# Shaping a nanobody against a helical bacterial protein

The target is a cytoplasmic protein from Pseudomonadota, or possibly one domain of it: MNDFDADALKRLVTVTMPFGKHKGTVIADLPGNYLNWFAREGFPPGQIGALLALMHELDHNGLSHLLRPLRGRT

The starting binder is a nanobody (VHH) of 118 residues: QVQLVESGGGMVQPGGSLRLSCAASGFVFSGALMSWVRRAPGKGPEWVSTINPYDGSTNYADSVKGRFTISRDNAKNTLYLQMNSLKPEDTALYYCAAIDGVRLRLHWGQGTQVTVSS

Residues are numbered sequentially along each chain, without an antibody numbering scheme. The site is mostly helical. Target Leu9, Leu54, Leu63, Leu66, Pro69 and Leu70 provide a hydrophobic surface, accompanied by charged residues such as Glu57 and Arg68. The nanobody meets it with all three binding loops (CDR1, CDR2 and CDR3) and with its framework residues Val37, Trp47 and Trp108.

Every structure and binding outcome here comes from prediction, with nothing measured. Each design is made from, and compared with, the best one so far, called the baseline.

## 1. N59A

With N59A, in CDR2, predicted binding is improved. Binder Asn59 rests against target Pro69, whereas alanine touches both Pro69 and Arg68. Binder Thr50 also gains a hydrogen bond to the backbone of target Leu66, and binder Leu33 reaches target Leu67. The smaller side chain may let this face of the nanobody settle closer. N59A is carried forward.

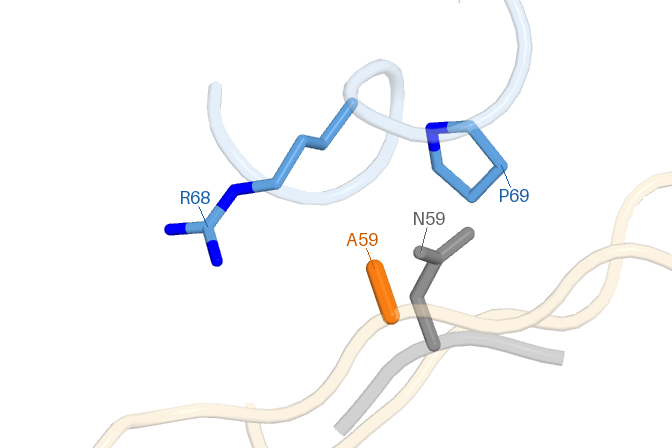
N59A beside target Arg68 and Pro69, with the old side chain gray, the new one orange and target residues blue. Only one of the repeated predictions is pictured each time, with dashes for its possible hydrogen bonds; only those that persist from model to model count as bonds in the text.

## 2. N52I+L104W

N52I+L104W is predicted to boost binding greatly. In CDR2, Asn52 hydrogen-bonds to the backbone of target Pro69; isoleucine trades that bond for nonpolar contact with Pro69 and Leu70. In CDR3, Leu104 touches target Ala8 and Leu54, while tryptophan reaches Arg11, Leu12, Gln47 and Leu51 instead.

Both edits plausibly bury more hydrophobic surface, although their shares of the gain cannot be separated. Both enter the baseline.

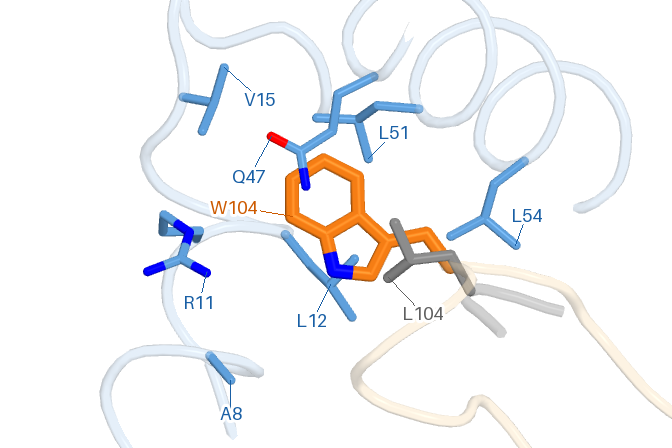
L104W among target Ala8, Arg11, Leu12, Val15, Gln47, Leu51 and Leu54.

## 3. S57W

S57W is predicted to destabilize the complex severely. Ser57, in CDR2, only grazes target Pro69, and with tryptophan there the nanobody has no reliable placement. A residue at the rim does not necessarily have spare room, and the large indole ring may crowd the target or its own loop. The baseline keeps serine.

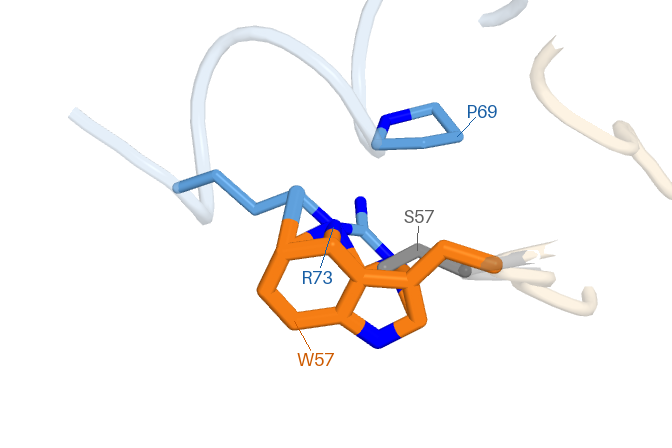
S57W near target Pro69 and Arg73.

## 4. G31A+S35D

Predicted binding is sharply reduced by the CDR1 pair G31A+S35D. In the baseline, Gly31 brushes target Leu9 and Ser35 sits against target Leu66. The edited complex is too uncertain for its contacts to be read. Burying a carboxylate beside leucine would be costly, but losing glycine's backbone freedom could matter too. Neither edit is kept.

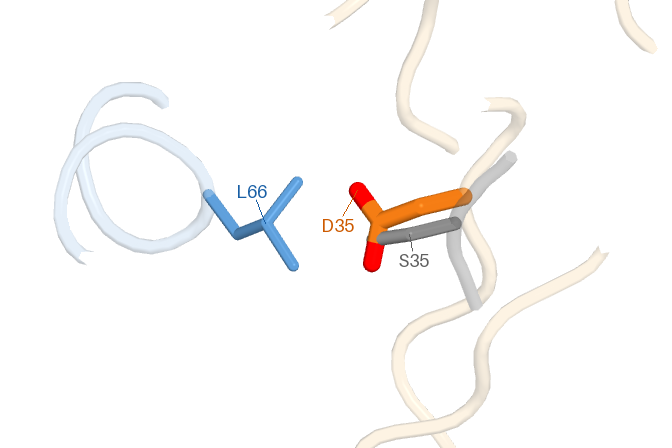
S35D next to target Leu66.

## 5. G31L+Y54F+A59N+W104L

Together, G31L+Y54F+A59N+W104L are predicted to diminish binding greatly. Binder Leu31 picks up target Asp5, while positions 54 and 59 keep their partners. Binder Leu104 returns to target Ala8 and Leu54, giving up the patch that tryptophan reaches.

Two of these edits reverse changes from the improved designs, which probably explains some of the loss, though none is isolated here. The baseline stands.

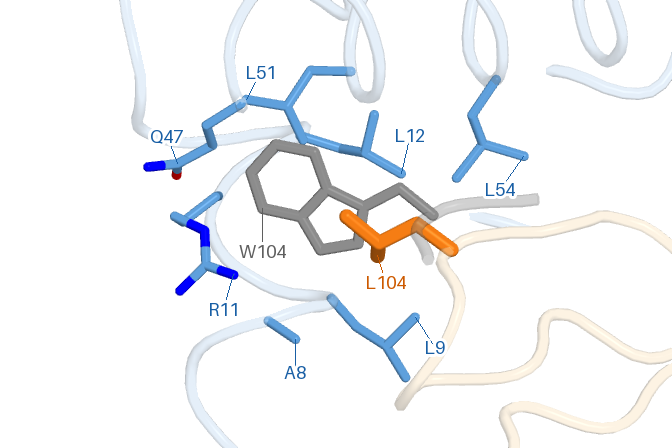
W104L with target Ala8, Leu9, Arg11, Leu12, Gln47, Leu51 and Leu54.

## 6. Y54V+T58A+G101A+V102K

Y54V+T58A+G101A+V102K is predicted to stabilize the complex. In CDR3, Gly101 scarcely reaches target Ala8 and Leu9, whereas alanine, with its added methyl group, packs against both. In CDR2, Val54 keeps tyrosine's contact with target Ala6, and position 58 remains peripheral. Binder position 102 has no consistent partner before or after.

Elsewhere, binder Ile99 gains target Leu12, and binder Trp108 forms a hydrogen bond to target Glu57. A snugger CDR3 is a reasonable explanation, but the credit belongs to the set, and all four edits are carried forward.

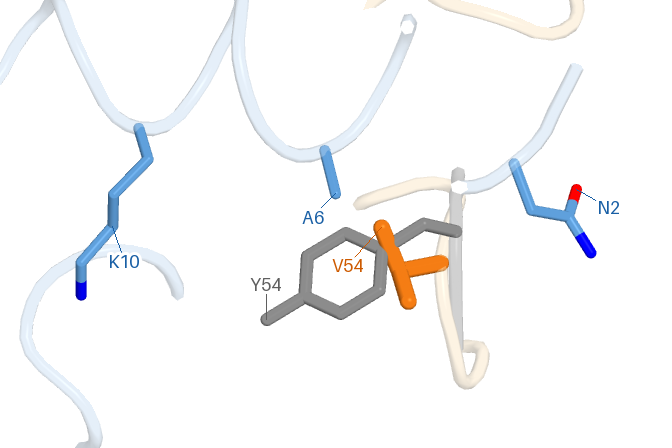
Y54V near target Asn2, Ala6 and Lys10.

## 7. I52D

With I52D, predicted binding is greatly reduced. Binder Ile52 lies against target Pro69 and Leu70, which aspartate hardly touches. More distant contacts also disappear, including that of binder Ile99 with target Leu12.

This single edit suggests that the patch needs a well-fitting nonpolar partner, since proline and leucine side chains cannot repay a charged group for the water it sheds. Isoleucine stays.

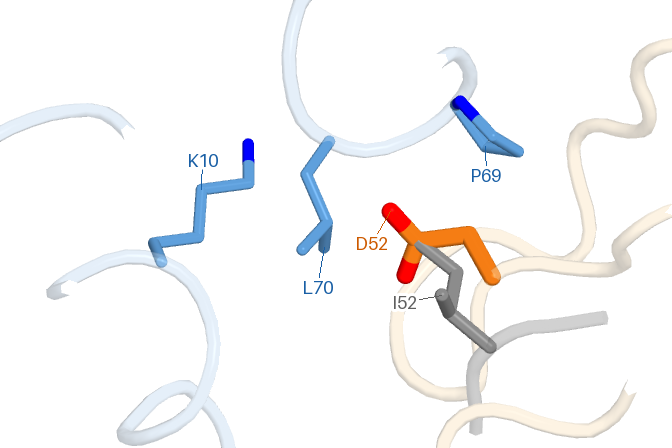
I52D beside target Lys10, Pro69 and Leu70.

## 8. V54F+A59N

The CDR2 pair V54F+A59N is predicted to destabilize the complex markedly. Binder Phe54 keeps target Ala6 and adds Leu9. Binder Asn59 retains target Arg68 and Pro69 but loses Thr74, which alanine reaches in the current baseline.

The result agrees with the preference for alanine in design 1, though phenylalanine may contribute as well. An added hydrophobic contact does not guarantee a better design, and both edits are dropped.

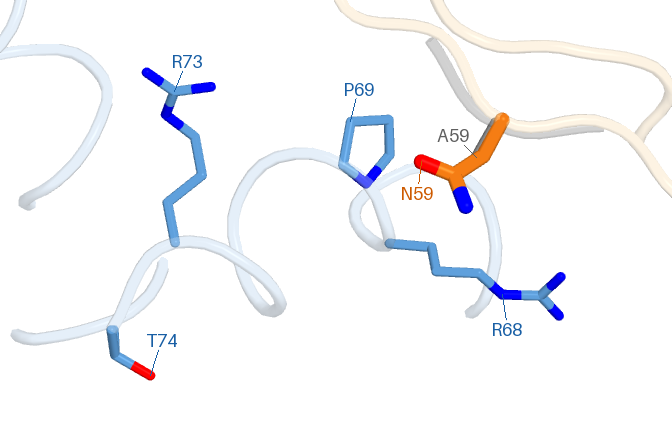
A59N with target Arg68, Pro69, Arg73 and Thr74.

## 9. G31Y+S35Y+I52R+L106R

G31Y+S35Y+I52R+L106R leaves predicted binding far below the baseline, and no dependable arrangement of the complex emerges. Before editing, binder Gly31 skims the target, Ser35 meets target Leu66, Ile52 covers target Pro69 and Leu70, and Leu106 leans on target Glu57.

Arginine might in principle pair with that glutamate, but every edit adds bulk, and one puts charge on a hydrophobic patch. Crowding and charge burial are both plausible, and the set is discarded.

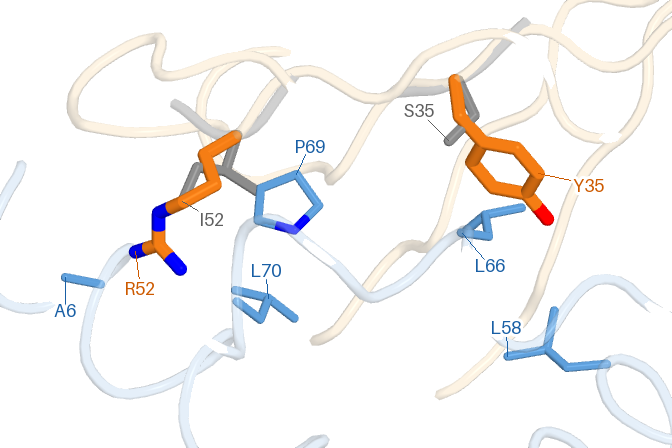
I52R and S35Y, with the variant laid onto the baseline's pose, near target Ala6, Leu58, Leu66, Pro69 and Leu70.

## 10. S57D+R103V

S57D+R103V is predicted to diminish binding. Aspartate at binder position 57 loses serine's faint contact with target Pro69. In CDR3, arginine and valine at 103 both merely brush target Ala50. Binder Ala59 also loses target Thr74. These small contact changes do not clearly explain the result, although both edits shift the binder's charge in the negative direction. Neither is retained.

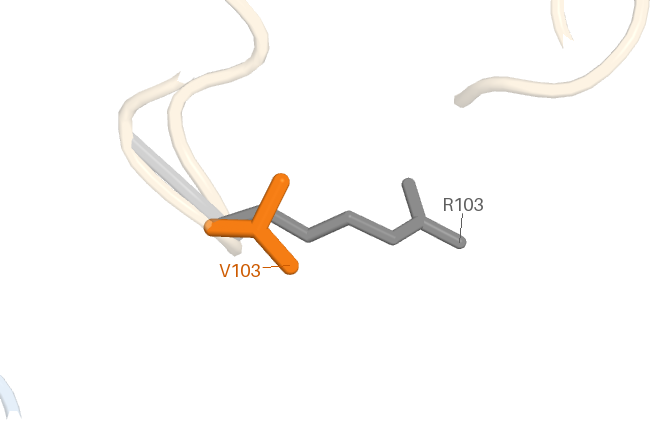
R103V, with no target residue close enough to be drawn.

## 11. S35M+A59L

Predicted binding is much reduced with S35M+A59L, and the nanobody sits differently on the target. Binder Met35 only grazes target Leu63 and Leu66, where serine packs against Leu66. Binder position 59 leaves target Arg68, Pro69 and Thr74 for Leu70.

Both replacements are hydrophobic, yet either may be too large for the original fit. The baseline keeps its small residues.

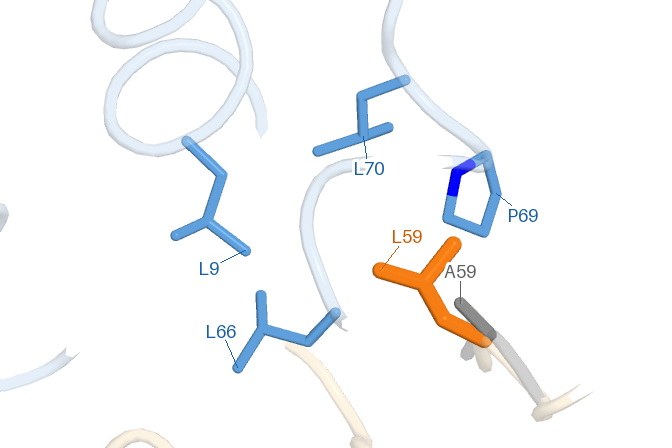
A59L, with the old binder laid onto the new pose, near target Leu9, Leu66, Pro69 and Leu70.

## 12. A101S+W104F

The CDR3 edits A101S+W104F are predicted to diminish binding substantially. Binder Ser101 keeps target Leu9 but loses Ala8. Binder Phe104 retains target Leu51 and exchanges Arg11, Leu12 and Gln47 for Ala8, Leu9, Ala50 and Leu54. The hydrogen bond from binder Trp108 to target Glu57 is also lost.

Like leucine, phenylalanine seems to lack tryptophan's reach, although a polar serine on a nonpolar patch may share the blame. Both edits are set aside.

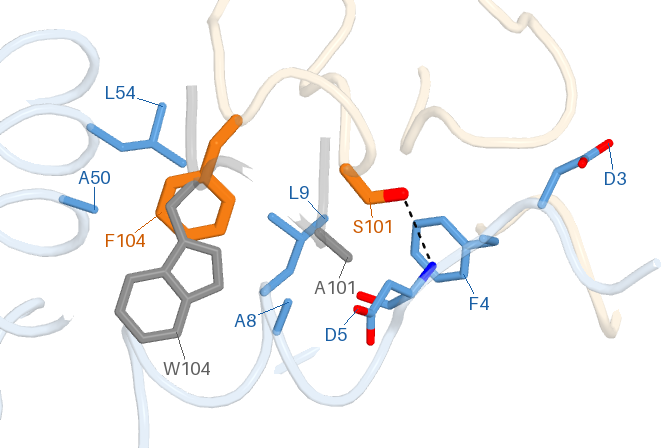
W104F and A101S with target Asp3, Phe4, Asp5, Ala8, Leu9, Ala50 and Leu54.

## 13. S30T+L33T+I52R+P53N

For S30T+L33T+I52R+P53N, the prediction is a strongly destabilized complex. In the baseline, binder Leu33, Ile52 and Pro53 together cover target Leu9, Leu66, Pro69 and Leu70, while binder Ser30 just reaches target Asp5. After editing, the nanobody shifts and none of these positions holds a steady contact. Making a hydrophobic cluster polar probably removes an anchor for CDR1 and CDR2. The baseline is retained.

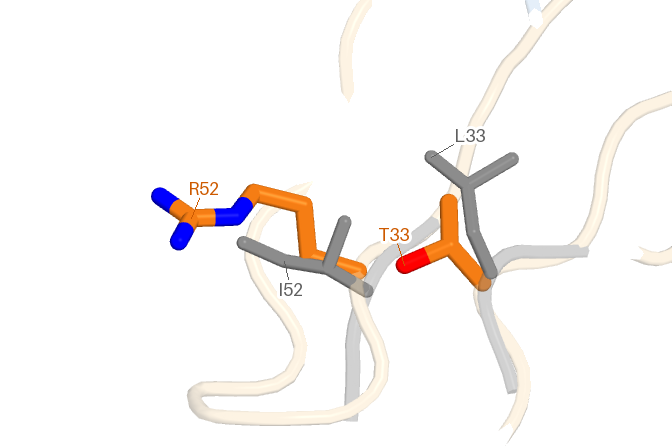
L33T and I52R, with the old binder laid onto the new pose and no target residue near enough to be drawn.

## 14. T50F+W104F

T50F+W104F greatly reduces predicted binding and leaves the nanobody's position uncertain. In CDR2, Thr50 fits against target Leu66 and Pro69 and hydrogen-bonds to the Leu66 backbone. Phenylalanine is bulkier and has no hydroxyl to offer. The design also gives up binder Trp104, the partner of target Arg11, Leu12, Gln47 and Leu51, so either edit could be responsible. Neither is carried forward.

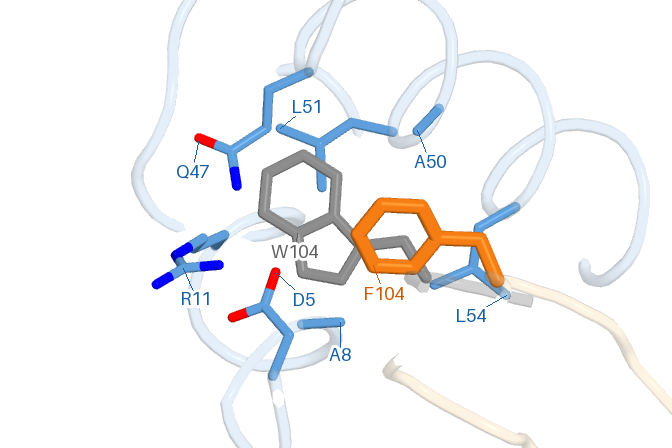
W104F with target Asp5, Ala8, Arg11, Gln47, Ala50, Leu51 and Leu54.

## 15. T50Q+I52L

T50Q+I52L is predicted to destabilize the complex severely, leaving no trustworthy new contacts to inspect. Binder Thr50 and Ile52 normally cover target Leu66, Pro69 and Leu70. The edits preserve polar and hydrophobic character respectively, but each removes a branch close to the backbone, and glutamine is longer than threonine. Shape may therefore matter at one or both positions. The baseline stays as it is.

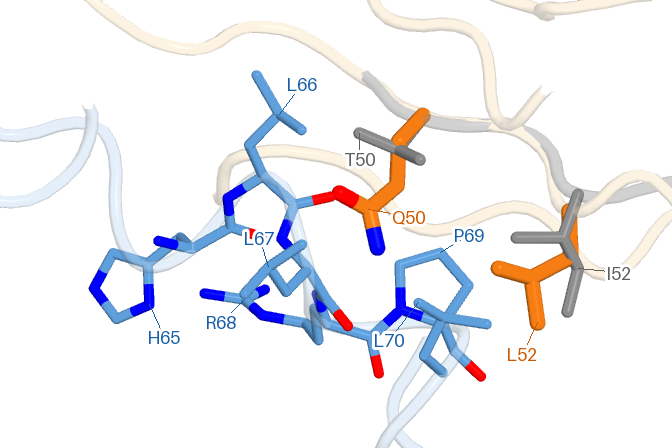
T50Q and I52L, with the variant laid onto the baseline's pose, beside target His65 through Leu70.

## 16. I99V

With I99V, predicted binding is reduced. Ile99, in CDR3, nestles against target Leu12, Leu54 and Leu66. Valine is one carbon smaller and only skims the same leucines, suggesting that the extra carbon fills useful space between them. Isoleucine is kept.

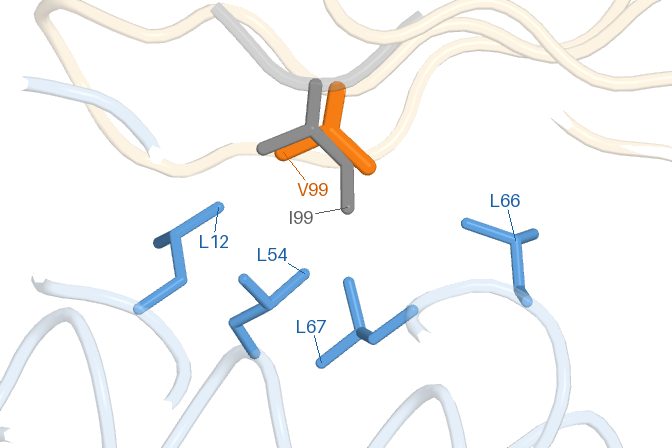
I99V among target Leu12, Leu54, Leu66 and Leu67.

## What this target wants from a binder

The best design overall is design 6, which carries N52I+Y54V+T58A+A59 in CDR2, the last from N59A, and G101A+V102K+L104W in CDR3. Its predicted binding is greatly improved over the start, and its interface is modelled with confidence.

Final sequence: QVQLVESGGGMVQPGGSLRLSCAASGFVFSGALMSWVRRAPGKGPEWVSTIIPVDGSAAYADSVKGRFTISRDNAKNTLYLQMNSLKPEDTALYYCAAIDAKRWRLHWGQGTQVTVSS

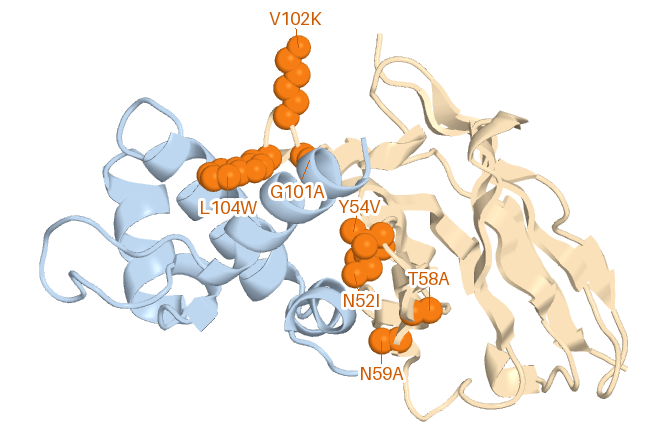
The whole final complex, with the target pale blue, the binder pale orange and side chains that differ from the start as orange spheres.

The predictions favor closely fitted hydrophobic side chains over the target's leucines. Binder Leu33 and Ile52 cover target Leu66, Pro69 and Leu70, and binder Ile99 reaches target Leu12, Leu54 and Leu66 better than valine does. Binder Trp104 extends toward target Arg11, Leu12, Gln47 and Leu51, while binder Ala101 fits target Ala8 and Leu9, although these two are tested only alongside other edits.

The predictions also favor compact residues at binder positions 35, 50, 57 and 59, with direct evidence for serine over tryptophan at 57 and alanine over asparagine at 59. The binder's framework takes part too, with Val37, Pro45, Trp47 and Trp108 packing around target Leu63 and Leu66. Modelled hydrogen bonds join binder Thr50 to the target Leu66 backbone, the binder Tyr60 backbone to target Arg68, and binder Trp108 to target Glu57.

On the binder, the predictions argue most directly against aspartate at 52, bulk at 57 and a shorter side chain at 99. Combined edits also caution against charge or bulk at 35, larger residues at 50 and 59, polar replacements at 33 and 53, and a smaller residue in place of Trp104.